User: My target is a type II toxin-antitoxin system RelE/ParE family toxin from Pasteurellaceae: MWKITFYETLSGHCPIAHFIDGLSPKLHAKALHDISLLQDFGNQLGMPYSRAMGNGLFELRISQSNNAVRIFYFFMRDEQIILTNGFIKKTEKTPTTELKKALVYKQDYEQRLNNELQRI

My starting design is a 63-residue minibinder: MFDWTEFFQEFRAPLRELRRRASSGRRYSSYESYGAVSLEDYYELYRAVKARYERRRRRRRRR

The predicted pose of the binder on its target:
Amino acid sequence: MWKITFYETLSGHCPIAHFIDGLSPKLHAKALHDISLLQDFGNQLGMPYSRAMGNGLFELRISQSNNAVRIFYFFMRDEQIILTNGFIKKTEKTPTTELKKALVYKQDYEQRLNNELQRI
Amino acid sequence: MFDWTEFFQEFRAPLRELRRRASSGRRYSSYESYGAVSLEDYYELYRAVKARYERRRRRRRRR
Repeated sequence: MWKITFYETLSGHCPIAHFIDGLSPKLHAKALHDISLLQDFGNQLGMPYSRAMGNGLFELRISQSNNAVRIFYFFMRDEQIILTNGFIKKTEKTPTTELKKALVYKQDYEQRLNNELQRI
Repeated sequence: MFDWTEFFQEFRAPLRELRRRASSGRRYSSYESYGAVSLEDYYELYRAVKARYERRRRRRRRR
């Protein structure tokens, strides 16, 4: 069973939590539904529900009526899934800024975990 | 400090039970069990679990 972790910055800011809290009730429910689907299926979740973005990053694809939401995530050891940030899809292309943010968050998470495992 | 990871873990057990009851105890090897629960029921469960979690955290902080 996969463990869902919400990425937090060093200052305690949680981009994905802030994003989800801003969604309308039905879209919020669909996002949680699809996150629980991800939690149950993990790396077995594929298209059309999940898209590989390269560099170990994945995009959870959430649709409700005419609304589309995307949430970036990546896998860590011990069956963990780290959610980083999300956006409301307004065009057919994934916004470069949000993708770059997700990659920065992933690198930050991995570096902080590595530093905690090192002895100084 | 608020731990969103711990919150989401508390959500799993109630949700699994809701899905089990909606499917009448049948086991699914695919995504079908998710379709047995309406999004409205899903959201109401979420609100109930979150409210309980937040109340429990407030009690633990009292001295």

How does it sit?

Model: Its three helices gather around the target's helical stretch from P25 to F41. Binder W4 and F8 pack from helix 1, Y31 and Y34 from helix 2, and L39, Y42, Y43 and Y46 from helix 3. All structures and binding verdicts here are computed, not measured.

User: Call the best design so far the template. Is the effect on affinity of Q to Y at position 9 with Y to H at position 46 positive, negative or null?

Model: Negative, as predicted. Binder Q9 only grazes the target, while Y46 rests against target H28 and L32. The variant has no reliable pose, and neither substitution can be blamed alone.

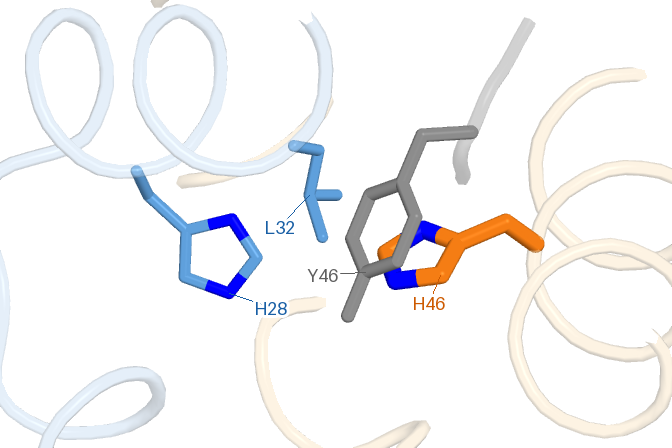
Y to H at position 46, with the old side chain gray, the new orange, and target H28 and L32 blue. In every panel, a dashed line is a polar contact in that particular model; the text goes by what most predictions agree on, which may be fewer bonds.

User: Is Y to Q at both positions 31 and 46 an upgrade or a downgrade?

Model: A predicted downgrade. Binder Y31 covers target L37, F41, L45 and Y49. Polar glutamines may replace the rings' packing poorly, though their placement is uncertain.

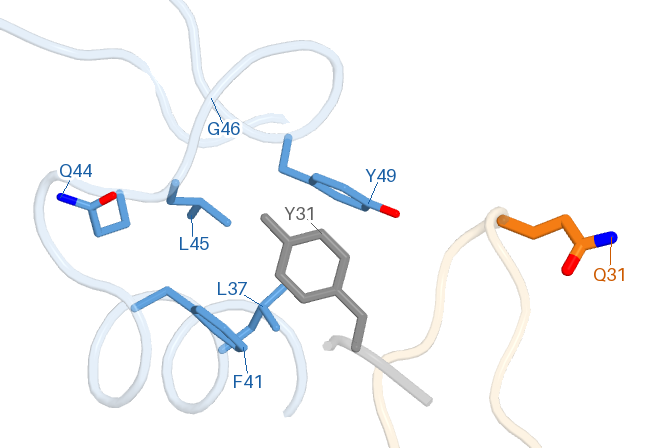
Y to Q at position 31, overlaid on the earlier pose, near target L37, F41 and Y49.

User: Does Y to K at position 46 alone make a better or worse binder?

Model: A worse one, by prediction. No dependable pose emerges, but flexible, charged lysine probably suits target H28 and L32 less than a ring does.

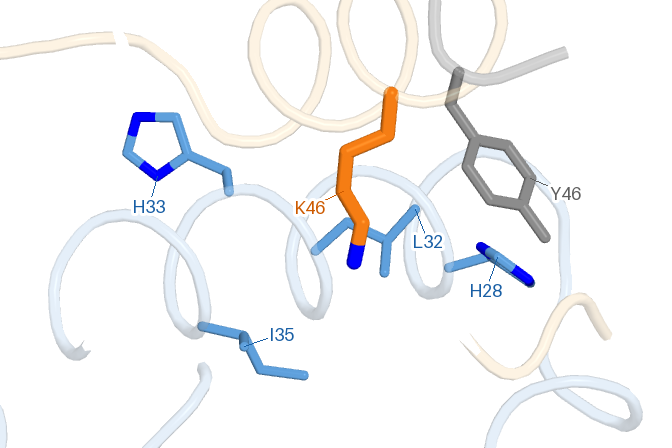
Y to K at position 46, overlaid on the earlier pose, near target H28 and L32.

User: Does Y to L at position 31 with Y to K at position 42 gain or lose affinity?

Model: It loses predicted affinity. Binder Y42 lies against target L32 and H33 and hydrogen-bonds to S36. Losing that ring may matter, but the variant's pose is unresolved.

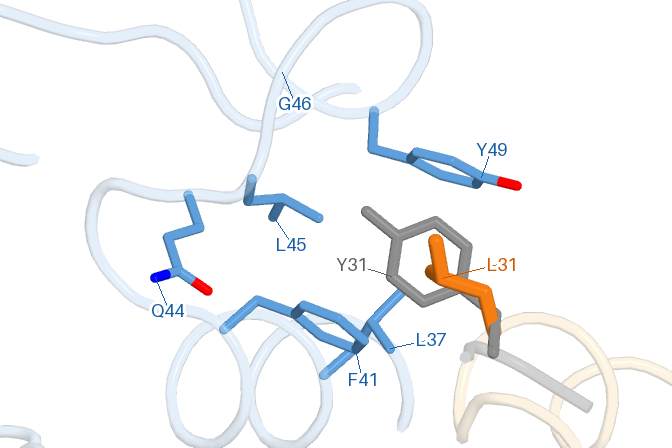
Y to L at position 31, near target L37, F41 and Y49.

User: Would T to A at position 5 with G to E at position 35 bind better or worse than the template?

Model: Far better, as modelled, and this becomes the template. Binder residue 5 shifts from target T5 to F6, and E35 hydrogen-bonds to target Y49, where glycine has no lasting contact. Binder M1 also settles onto target A17, H18 and D21. Either substitution could drive the gain.

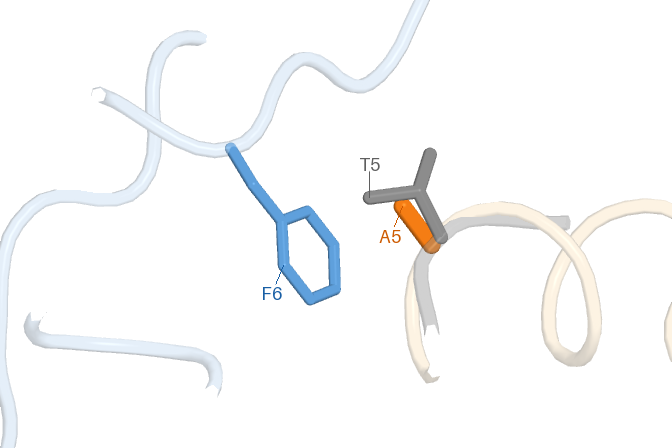
T to A at position 5, near target F6, with the old binder overlaid on the new pose.

User: Does R to E at position 16 strengthen, weaken or preserve binding?

Model: It weakens it, by this estimate. Binder R16 forms a salt bridge with target D40, whereas glutamate merely brushes target M1. The reversed charge likely turns attraction into repulsion.

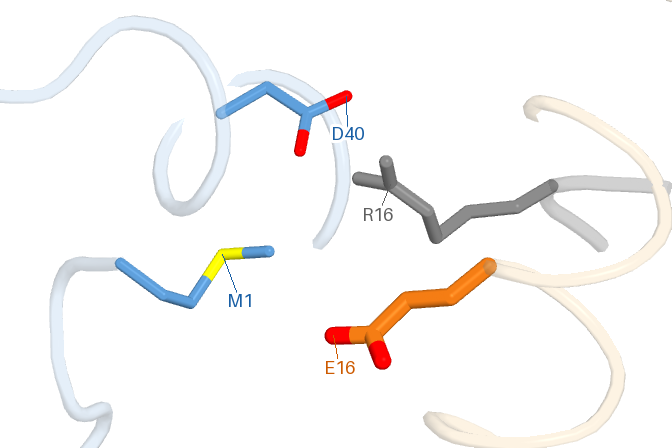
R to E at position 16, near target M1 and D40.

User: What is the effect of W to S at position 4 with Y to I at position 46?

Model: Strongly negative, in prediction. Binder W4 spans target A17, I20, H28 and L32 and hydrogen-bonds to D21, while binder Y46 hydrogen-bonds to target H28. The smaller replacements probably cannot fill that space, though the variant cannot be placed reliably.

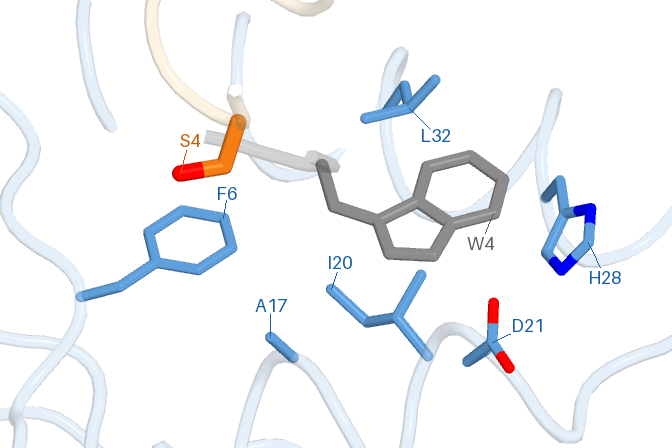
W to S at position 4, overlaid on the earlier pose, near target A17, I20 and D21.

User: Is L to E at position 39 an upgrade or a downgrade?

Model: A large predicted upgrade, and the new template. Leucine leans on target K30 and Q64, whereas glutamate hydrogen-bonds to Q64. An acid plausibly suits this polar, lysine-flanked spot better.

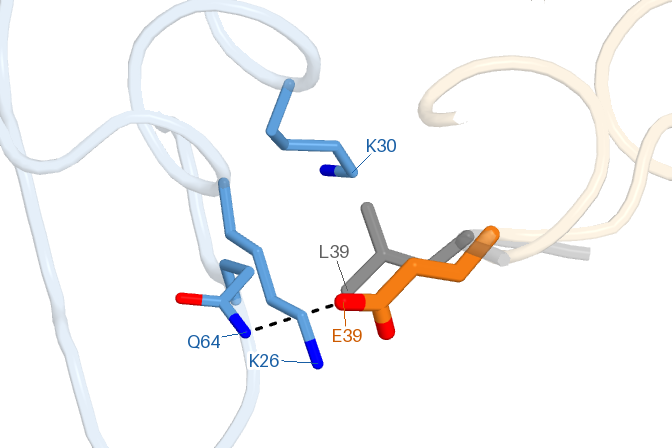
L to E at position 39, near target K26, K30 and Q64.

User: Does M to E at position 1 with L to K at position 15 make a better or worse binder?

Model: A far worse one, as computed. Binder E1 loses methionine's hold on target A17, H18 and D21, perhaps repelled by D21. Binder K15 keeps leucine's contact with target H33 and adds a hydrogen bond, but its charge could carry a cost too.

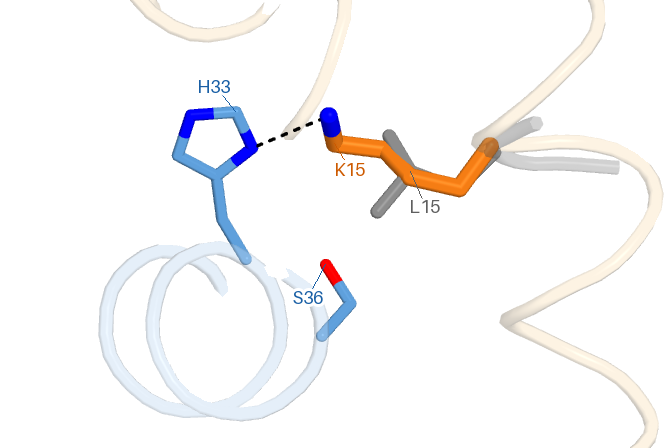
L to K at position 15, near target H33 and S36.

User: Does A to S at position 5 gain or lose affinity?

Model: Neither; predicted affinity is about the same. Both small side chains touch target F6, and the template keeps alanine.

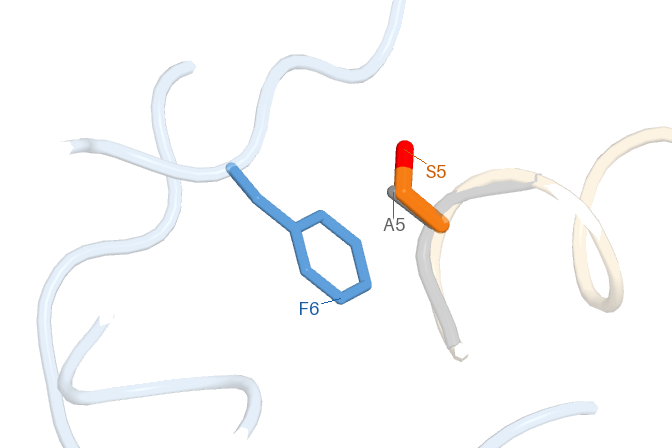
A to S at position 5, near target F6.

User: Would F to L at position 2 bind better or worse?

Model: Worse, as modelled. In the binder's opening loop, F2 only skims target D21, and leucine finds no stable partner. That explains little, though shifted contacts at binder M1, W4 and A5 may contribute.

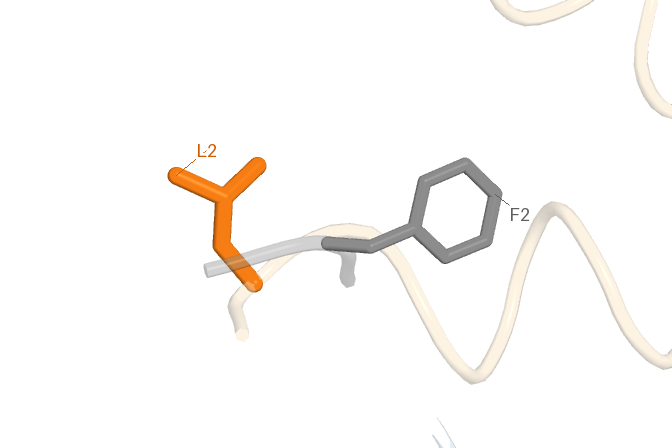
F to L at position 2, with the old binder overlaid on the new pose.

User: Does F to W at position 8 with E to A at position 10 strengthen, weaken or preserve binding?

Model: It weakens predicted binding. Tryptophan keeps phenylalanine's contacts with target I4, L32, I35 and S36 but loses Q39, and binder M1 disengages. Extra bulk may be responsible, although position 10, without steady contacts either way, could also matter.

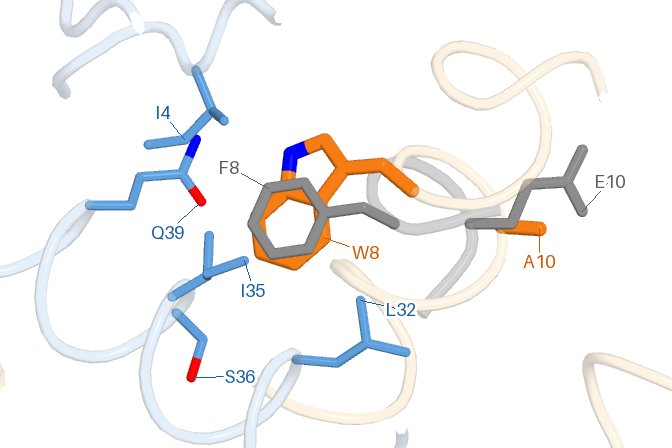
F to W at position 8 and E to A at position 10, with target I4, L32, I35, S36 and Q39.

User: Is the effect of R to L at position 12 positive, negative or null?

Model: Negative, by prediction. Leucine touches target S36 and Q39 but cannot make arginine's hydrogen bond to Q39, and binder Y34 loses hydrogen bonds to target S36. These polar losses likely outweigh the packing.

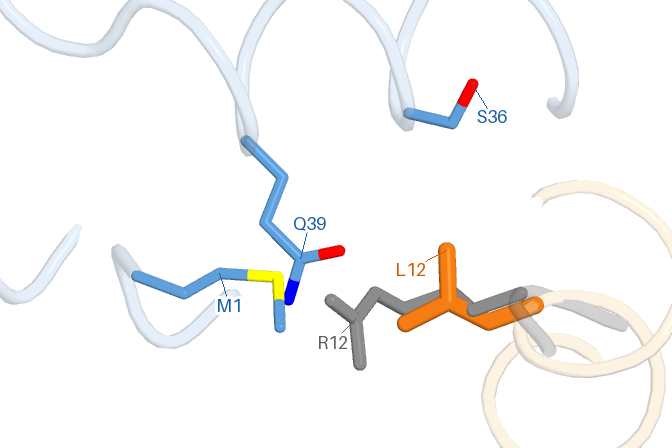
R to L at position 12, near target M1, S36 and Q39.

User: Is Y to L at position 31 with K to R at position 50 an upgrade or a downgrade?

Model: A predicted upgrade, and both enter the template. Leucine retains target F41 and Y49 while giving up L37, L45 and a hydrogen bond to the G46 backbone. Binder R50 just reaches target H28, unlike lysine, and binder Y34 gains a backbone hydrogen bond to target H33. These contacts do not clearly explain the gain.

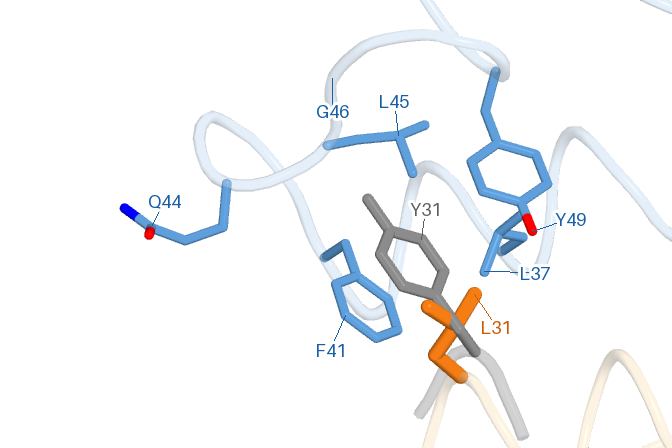
Y to L at position 31, near target L37, F41, L45 and Y49.

User: Does F to Y at position 7 with F to N at position 8 make a better or worse binder?

Model: Neither; predicted binding is comparable, so the template stays. Either ring at position 7 meets target L32. Binder N8 trades broad packing for a hydrogen bond to target Q39, while binder F2 moves onto target F6 and L32, possibly compensating.

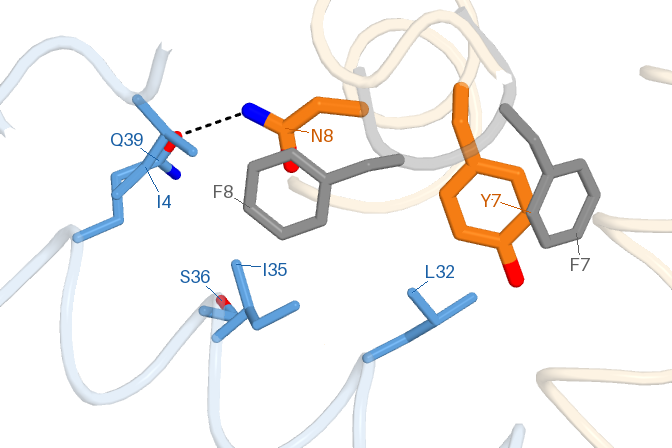
F to Y at position 7 and F to N at position 8, near target I4, L32 and Q39.

User: Does Q to L at position 9 with L to V at position 31 gain or lose affinity?

Model: It loses predicted affinity. Binder residue 9 gives up a faint contact with target I4, while valine keeps target F41 and Y49 and adds L37. Binder M1 loses its packing, which may matter more than these local changes.

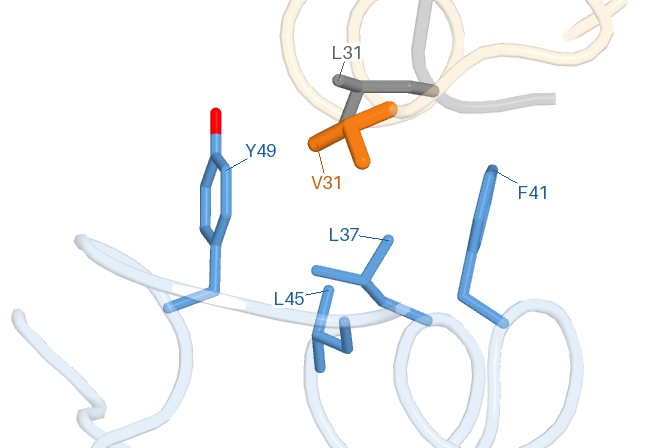
L to V at position 31, near target L37, F41 and Y49.

User: Which design is best overall?

Model: The one carrying A5, L31, E35, E39 and R50, predicted to bind far better than the start, with a confidently modelled interface: MFDWAEFFQEFRAPLRELRRRASSGRRYSSLESYEAVSEEDYYELYRAVRARYERRRRRRRRR

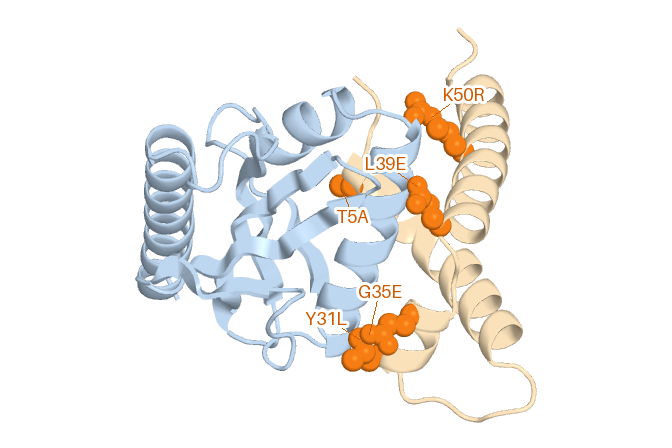
The final complex, with the target pale blue, the binder pale orange and the substituted side chains as orange spheres.

User: What does this target want from a binder?

Model: The predictions favor an aromatic core with polar edges. Binder W4, Y34, Y42, Y43 and Y46 cover the target's helices, with M1 lying across target A17, H18 and D21. Around them, binder R12 pairs with target Q39, arginines at 16 and 19 can pair with target D40, and glutamates at 35 and 39 reach target Y49 and Q64. Of the gains, only that from binder E39 is isolated.

Binder position 5 accepts small side chains, 31 accepts leucine alongside R50, and 8 accepts phenylalanine or, alongside Y7, asparagine. The predictions disfavor leucine at 2 or 12, glutamate at 16 and lysine at 46. Paired substitutions also suggest caution about replacing binder M1, L15, W4 or Y42, or enlarging F8.